# A nanobody against a ribbon-helix-helix protein

The binder covers a largely helical patch, with adjoining loops, on a ribbon-helix-helix domain-containing protein from Alphaproteobacteria. It is a 120-residue nanobody (VHH), numbered sequentially rather than by an antibody scheme. All structures and binding changes here come from computer modelling, not measurement.

Target sequence: MSQTESSTGTSANPKARATMIKGALQKRSMRIAGHRTSLALEIEFWEALEKVARARGLSLPQMIASIDEGRAKDGPDASLASAVRVYVLKHRQ

Starting nanobody: QVQLQESGGGLVQAGGSLRLSCAASGSTSNILAMDWDRQAPGKQRELVATINSAGVINYADSVKGRFTISRDNAKNTVYLQMNSLKPEDTAVYYCNALQELSGGRVRHYWGQGTQVTVSS

Backbone model:
């Protein structure tokens, strides 16, 4: 699934749904490990994470669930967004 | 818990072949994917090959046509056949697995790694 479709929302009328968080973050909601989760990342991180998930044959929610499970093992104070960004940094090609 | 045991690494001349094996044991139900990653000294770990539960296979571009991943479901074992080896393939090769747990959680397991050294 290509992120280049940030195209977008062009003209017609999805404007009410395409809220960007200031600082160029893109917020997405999804079900992670049975829970609805909202996660905001810069689009470059979303794109990189999608590429990693595809390469390993996982859906994006499954990939994030794996990262979240590892984060919980490392302690309760790490945010999921931070853990995802670090993961992408360590596994970028 | 899943335990992963790699074997088959070693020293080989350029142009040669090795076959790595990774046996999974323990509570192995609902494995979503099993992968081979590698890490050369001073470099980041990179994905080499993956096979998921549906049999979908992916390779890194640097190994396509030379490496083949396969799986024996009865033995919970994946293999990496490495042909036409090059010095740049020298690395520690890690088997890893992703398992879906109850509630949709996903746990990642890593083996200890096996050294592959390709001499010129």
């Amino acid at each position: 699934m290509s992120q280049t479709e940030s195209s977008t929302g062009t003209s017609a009328n999805p404007k009410a749904r395409a809220t960007m968080i200031k600082g160029a973050l893109q917020k997405r909601s999804m079900r992670i490990a049975g829970h609805r989760t909202s996660l905001a990342l810069e689009i470059e991180f979303w794109e990189a994470l999608e590429k990693v998930a595809r390469a390993r044959g996982l859906s994006l929610p499954q990939m994030i669930a794996s990262i979240d499970e590892g984060r919980a093992k490392d302690g309760p104070d790490a945010s999921l967004a931070s853990a995802v960004r670090v993961y992408v940094l360590k596994h970028r090609q | 818990q899943v335990q992963l045991q790699e074997s088959g690494g070693g020293l080989v001349q350029a142009g040669g072949s090795l076959r790595l094996s990774c046996a999974a044991s323990g509570s192995t139900s609902n494995i979503l994917a099993m992968d081979w990653d590698r890490q050369a000294p001073g470099k980041q770990r990179e994905l080499v090959a993956t096979i998921n539960s549906a049999g979908v296979i992916n390779y890194a571009d640097s190994v396509k046509g030379r490496f083949t991943i396969s799986r024996d479901n009865a033995k919970n074992t994946v293999y990496l056949q490495m042909n036409s080896l090059k010095p740049e393939d020298t690395a520690v090769y890690y088997c890893n697995a992703l398992q879906e747990l109850s509630g949709g959680r996903v746990r990642h397991y890593w083996g200890q790694g096996t050294q592959v050294t390709v001499s010129s």

At the outset, the target's helical Arg56 forms salt bridges with binder Asp35 and Asp37 and lies against binder Leu47 and Thr50. The target's loop residue Leu58 meets binder Leu32 and Leu98. CDR3 runs past target Gln62, Ala65 and Ser66, pairs arginines with target Glu69, and reaches the loop at target Gly34.

Each design is compared with the parent, the best sequence so far. Mutations are always in the binder.

## 1. T50N

Applied to the starting binder, T50N is predicted to be neutral for binding. Thr50 in CDR2 rests against target Arg56. Asparagine keeps that contact and adds hydrogen bonds to the backbone of target Arg56 and Gly57, perhaps gaining no more than it costs to strip water from its amide. The parent is unchanged.

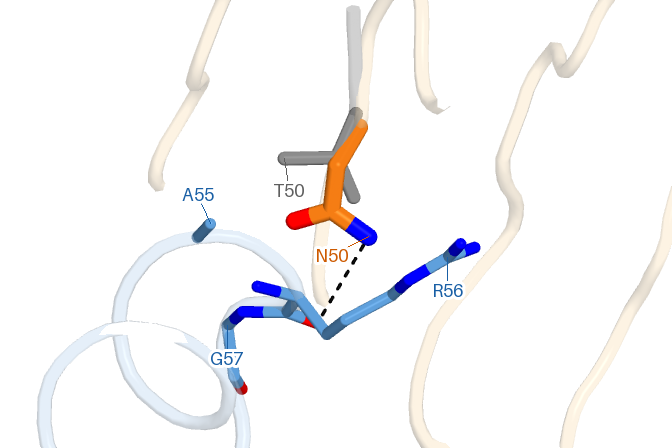
T50N beside target Ala55, Arg56 and Gly57, with the old side chain gray, the new one orange and the target blue. Here and below, any dashes link polar atoms that lie close in one sampled model; only those that persist from model to model count as bonds in the text.

## 2. R105Y/H108Q

Predicted outcome for R105Y/H108Q: a large loss of affinity. In the parent's CDR3, Arg105 forms a salt bridge with target Glu69, while His108 only grazes target Ser66. The variant cannot be placed reliably on the target. Losing the positive charge opposite Glu69 is a plausible cause, though the mutations are not tested separately.

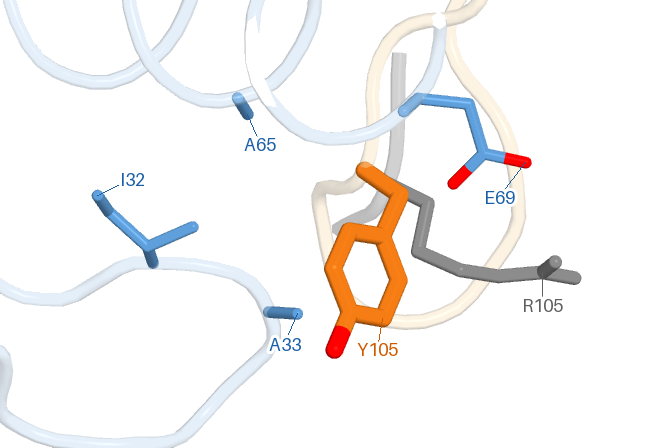
R105Y with target Ile32, Ala33, Ala65 and Glu69.

## 3. G103M/H108L

The G103M/H108L variant's predicted affinity falls sharply. Gly103 in CDR3 makes a backbone-to-backbone hydrogen bond with target Gly34, and His108 sits at the interface's edge by target Ser66. Both become hydrophobic, and no dependable complex emerges. Methionine might disturb a loop shape that glycine allows, but leucine could equally be responsible.

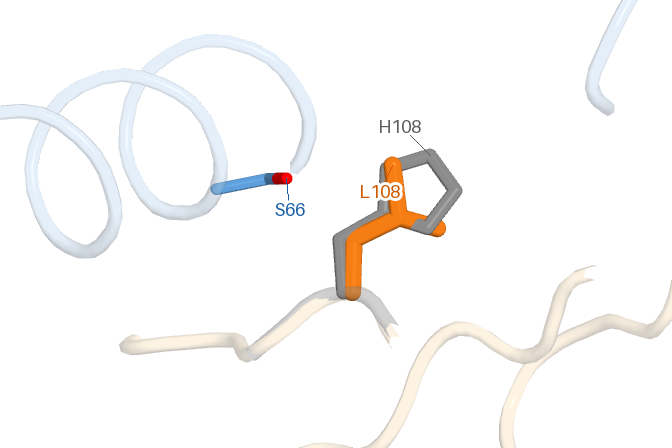
H108L near target Ser66, with the variant overlaid on the parent's pose.

## 4. A33P/N96L

A33P/N96L is predicted to be detrimental to binding. Ala33 in CDR1 and Asn96 in CDR3 each brush target Arg56, and the variant's placement is uncertain. Such light contacts explain little. Proline may constrain CDR1, or leucine may be a poor neighbour for the charged groups around Arg56.

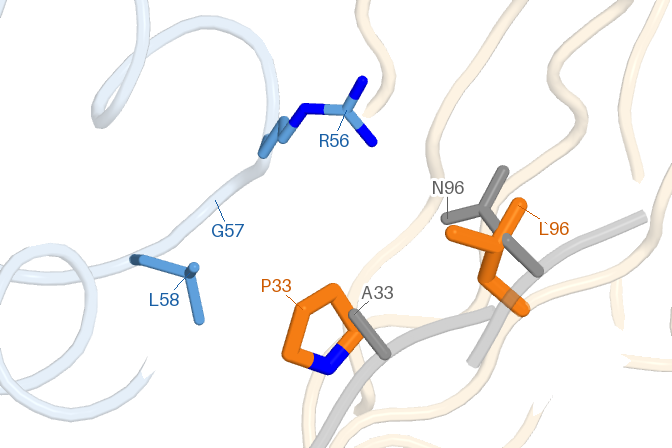
A33P/N96L with target Arg56, Gly57 and Leu58.

## 5. H108S

Predicted outcome for H108S: essentially no change in affinity. Serine, like histidine, makes only glancing contact with target Ser66, so the ring appears dispensable. This does not clear glutamine or leucine at this position in designs 2 and 3. The starting sequence remains the parent.

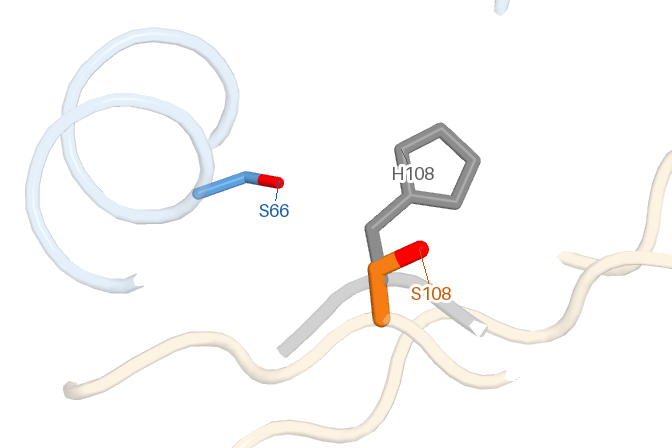
H108S beside target Ser66.

## 6. T50V

The T50V variant's modelled affinity increases. Valine is close to threonine in shape, with a methyl in place of the hydroxyl, and it lies against target Arg56 as before. A nonpolar group probably suits the hydrocarbon part of the arginine side chain, whereas asparagine's extra hydrogen bonds brought no net benefit. This design becomes the parent.

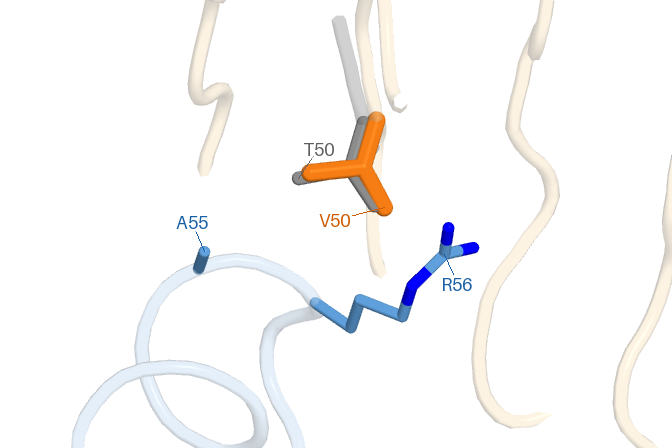
T50V with target Ala55 and Arg56.

## 7. L32S/G103Y

Applied to the new parent, L32S/G103Y is predicted to be strongly detrimental. Leu32 in CDR1 lies against target Leu58 and Gln62, but the small, polar serine barely reaches Gln62. Tyr103 keeps the backbone bond to target Gly34.

Elsewhere, binder Leu98 gains contact with target Ser66, and binder Glu100 and His108 form hydrogen bonds with target Gln62 and Ser66, respectively. These apparently cannot offset the missing leucine contacts and the loss of binder Arg105's salt bridge to target Glu69.

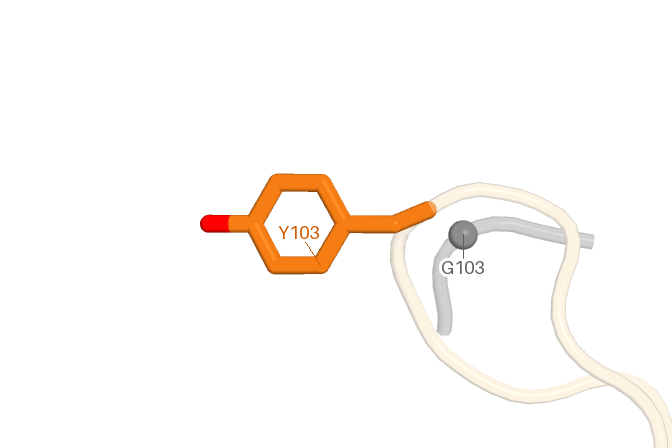
G103Y, with no target residue near enough to be drawn.

## 8. L98W

Predicted outcome for L98W: a loss of affinity. Leu98 in CDR3 touches target Leu58. The larger tryptophan also reaches target Arg56 and Met63, but the binder shifts.

Binder Ala33 now meets target Arg56, binder Val106 meets target Leu58, and binder Glu100 bonds to target Gln62. Meanwhile, binder Leu32 leaves target Gln62, and framework Leu47 leaves target Ala55 and Arg56. The ring seems to win its contacts at the expense of established ones, and the parent stays as it is.

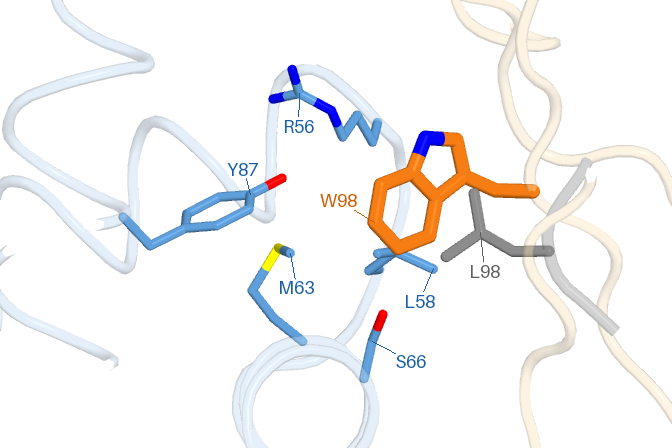
L98W among target Arg56, Leu58, Met63, Ser66 and Tyr87.

## 9. L98W/G103A

The L98W/G103A variant's computed affinity rises. Trp98 extends leucine's contact with target Leu58 to Arg56, this time without the shift, and Ala103 retains the backbone bond to target Gly34. An indole ring can suit both a leucine and an arginine neighbour.

Only Ala103 separates this design from the previous one, so it makes the difference when Trp98 is present, perhaps by steadying CDR3. Its effect alone is unknown. Both mutations are carried forward.

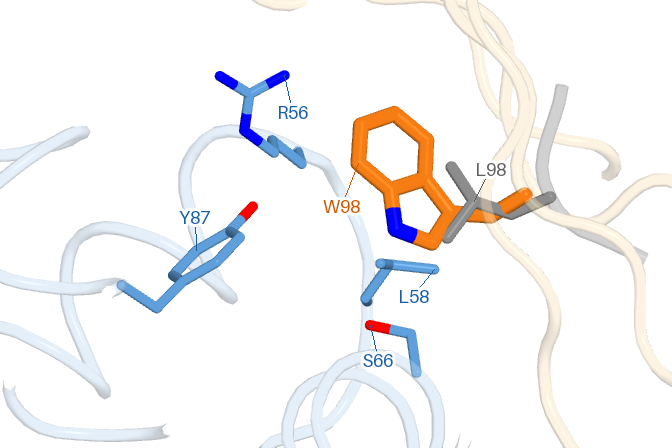
L98W with target Arg56, Leu58, Ser66 and Tyr87.

## 10. V106L

V106L is predicted to be highly detrimental to binding. Val106 in CDR3 nestles against the target helix at Gln62, Ala65 and Ser66, and with leucine the model finds no convincing binding arrangement. Both residues are hydrophobic, so shape is the likely issue: the longer side chain may not fit so close to the helix.

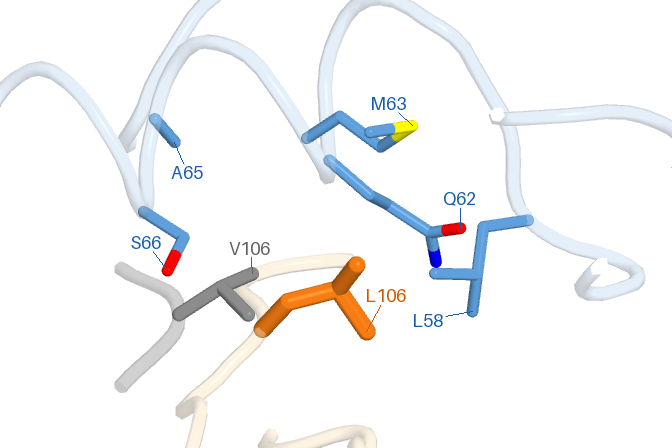
V106L with target Leu58, Gln62, Met63, Ala65 and Ser66.

## 11. W98I/A103G

Predicted outcome for W98I/A103G: a steep loss of affinity. Isoleucine keeps tryptophan's contact with target Leu58 but not with Arg56, while Gly103 still bonds to target Gly34. Binder Arg105 loses its salt bridge to target Glu69, binder Val106 leaves target Gln62, and binder Asn58 moves its hydrogen bond from the backbone of target Ala55 to that of Arg54. Undoing the tryptophan and alanine pairing appears to loosen CDR3 more widely.

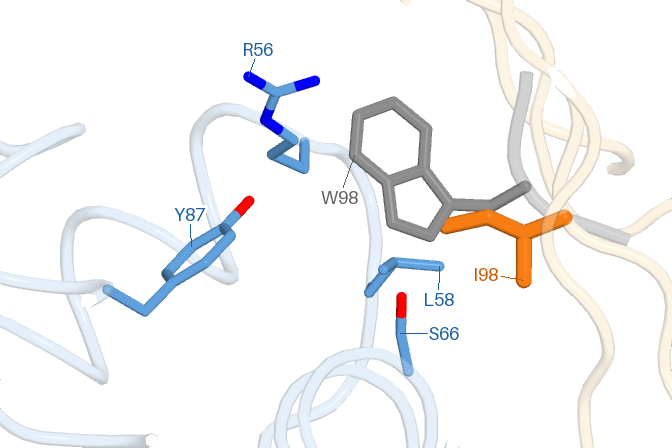
W98I with target Arg56, Leu58, Ser66 and Tyr87.

## 12. N58Q/R105D

The N58Q/R105D variant's predicted affinity drops steeply, and its position on the target is unresolved. In the parent, Asn58 in CDR2 bonds to the backbone of target Ala55, and Arg105 pairs with target Glu69. Aspartate would face Glu69 with a like charge, while glutamine's extra length could misplace the amide. Either could contribute.

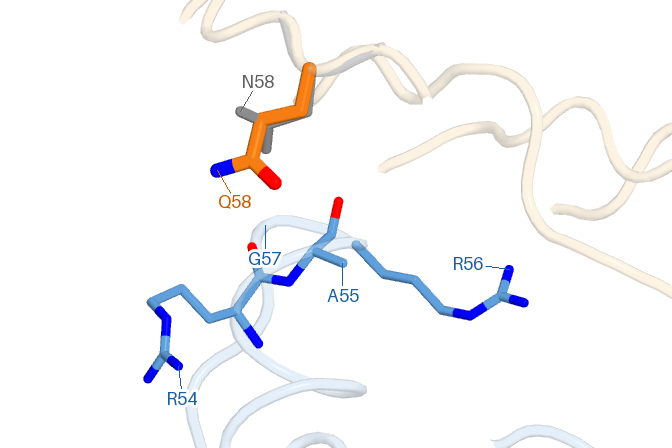
N58Q overlaid on the parent's pose, with target Arg54, Ala55, Arg56 and Gly57.

## 13. D35S/S53A

Applied to the parent, D35S/S53A is predicted to be beneficial for binding. At position 35 in CDR1, a salt bridge to target Arg56 becomes a hydrogen bond. Position 53 in CDR2 has no steady target contact as either serine or alanine. Binder Asn52 gains contact with target Gly57, and binder Asn58 adds a bond to the backbone of target Arg54.

With binder Asp37 still pairing with Arg56, a second acid may be unnecessary, and CDR2 may settle closer. Neither mutation can be credited alone, and both enter the parent.

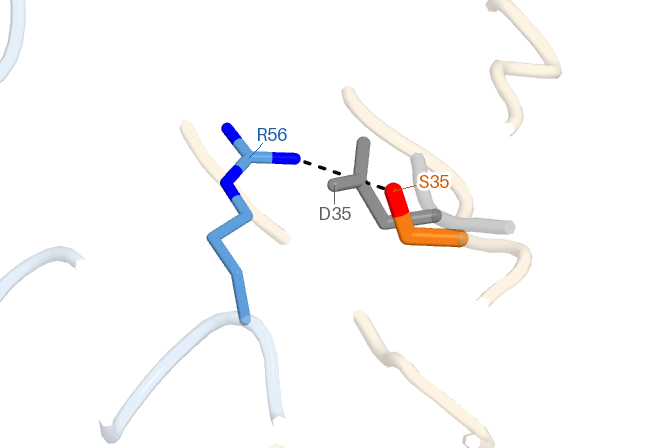
D35S beside target Arg56.

## 14. S35T/R107Y

Predicted outcome for S35T/R107Y: a loss of affinity. Threonine preserves serine's hydrogen bond to target Arg56. In CDR3, Tyr107 touches and hydrogen-bonds to target Glu69, but cannot replace arginine's salt bridge. Binder Asn58 also loses its bond to target Ala55, and binder Val106 its contact with target Gln62. The missing charge is a reasonable suspect, although threonine's added methyl may matter too.

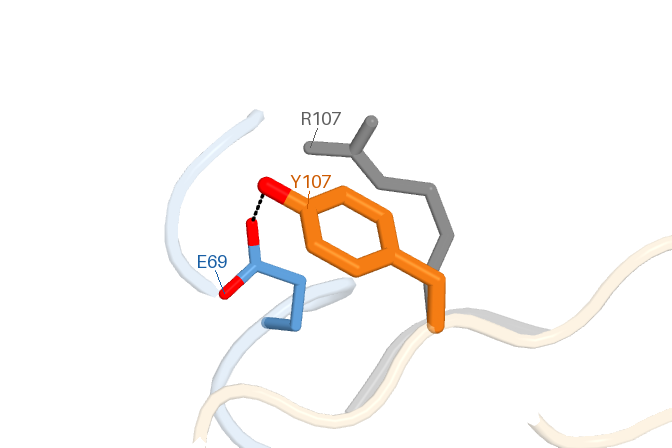
R107Y beside target Glu69.

## 15. A33V

The A33V variant's modelled affinity is maintained. Ala33 only skims target Arg56 and Leu58, whereas valine makes firm contact with Leu58, and binder Trp98 gains target Met63, Ser66 and Tyr87 as neighbours. However, binder Asn52 loses its contact and backbone bond with target Gly57, and binder Asn58 its bond to target Arg54. Gains and losses seem to cancel, and the parent keeps Ala33.

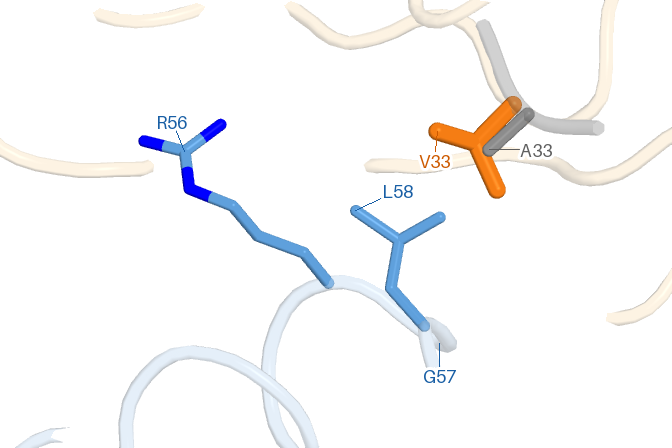
A33V with target Arg56, Gly57 and Leu58.

## 16. A33E/N58Q

A33E/N58Q is predicted to be severely detrimental, with no trustworthy model of the complex. Glutamate replaces the small Ala33 near target Arg56, but also brings a charge close to the hydrophobic target Leu58. Glutamine lengthens binder Asn58, whose amide bonds to the backbone of target Arg54 and Ala55. N58Q also features in design 12, but never alone, so its share is uncertain.

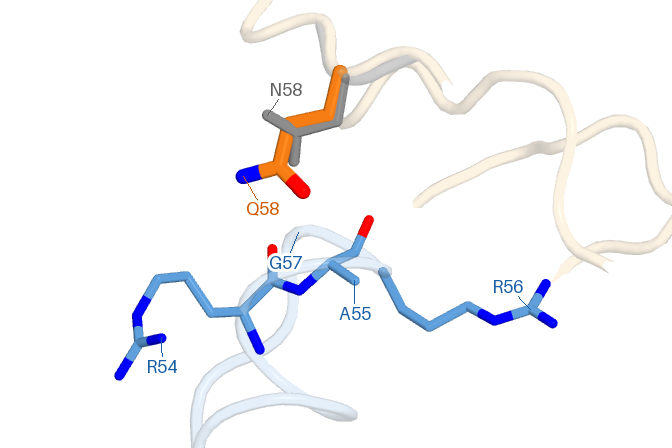
N58Q overlaid on the parent's pose, near target Arg54, Ala55, Arg56 and Gly57.

## 17. L32F/N52F

Predicted outcome for L32F/N52F: a major loss of affinity. In the parent, Leu32 fits against target Leu58 and Gln62, while Asn52 in CDR2 touches target Gly57 and bonds to its backbone. The variant has no well-defined binding position. Phenylalanine cannot supply asparagine's hydrogen bond, and either ring may crowd this loop of the target.

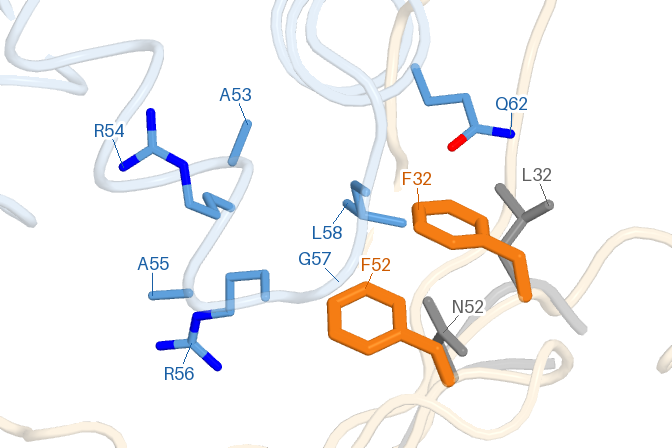
L32F/N52F overlaid on the parent's pose, with target residues including Arg56, Gly57, Leu58 and Gln62.

## 18. N52T/N58F

The N52T/N58F variant's computed affinity decreases greatly, and it cannot be positioned with confidence. It removes the CDR2 amides that bond to the target backbone, Asn52 at Gly57 and Asn58 at Arg54 and Ala55. Threonine may be too short to substitute, and phenylalanine has no polar group to offer.

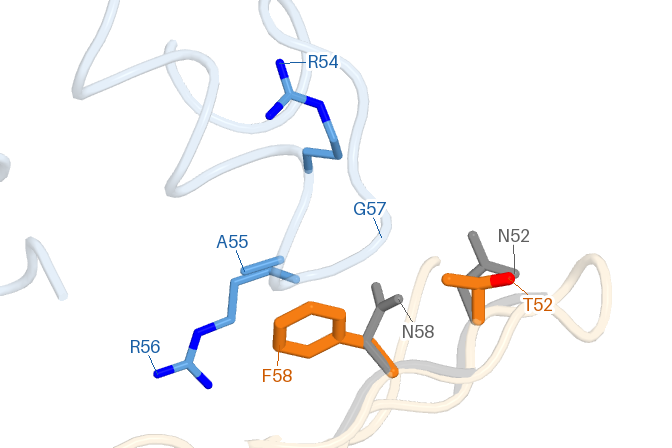
N52T/N58F overlaid on the parent's pose, with target Arg54, Ala55, Arg56 and Gly57.

## What the target wants from a binder

The best overall is design 13, which carries D35S/T50V/S53A/L98W/G103A. Its interface is modelled with confidence, and it is predicted to bind far better than the starting nanobody.

Final sequence: QVQLQESGGGLVQAGGSLRLSCAASGSTSNILAMSWDRQAPGKQRELVAVINAAGVINYADSVKGRFTISRDNAKNTVYLQMNSLKPEDTAVYYCNAWQELSAGRVRHYWGQGTQVTVSS

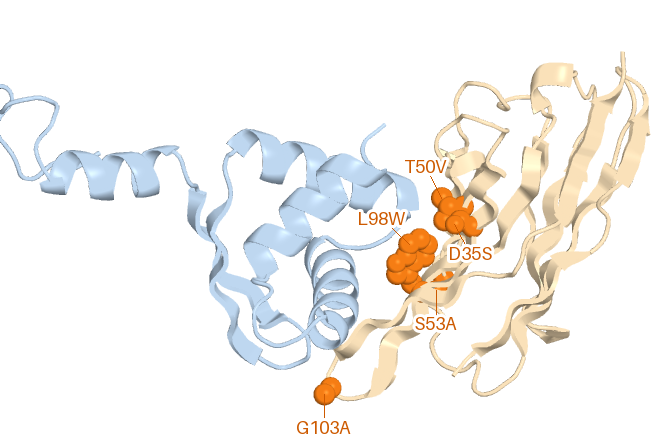
The final complex, with the target pale blue, the binder pale orange and the mutated side chains as orange spheres.

The predictions favor a mixed setting for target Arg56: an acid at binder position 37, a small hydrogen-bonding serine at 35, and nonpolar contact from Leu47, Val50 and Trp98. Target Leu58 is covered by binder Leu32 and Trp98, and that tryptophan is favored with alanine at 103 but not with glycine.

The best models also keep binder Asn52 and Asn58 for the target backbone from Arg54 to Gly57, a compact Val106 against the helix, and Arg105 and Arg107 opposite target Glu69. Binder positions 33 and 108 tolerate valine and serine, respectively, without predicted gain.

The predictions argue against lengthening Val106 to leucine. They also disfavor designs that replace Leu32, either CDR2 asparagine or either of those arginines, though this evidence comes from paired mutations. New contacts are a poor guide when they displace existing ones.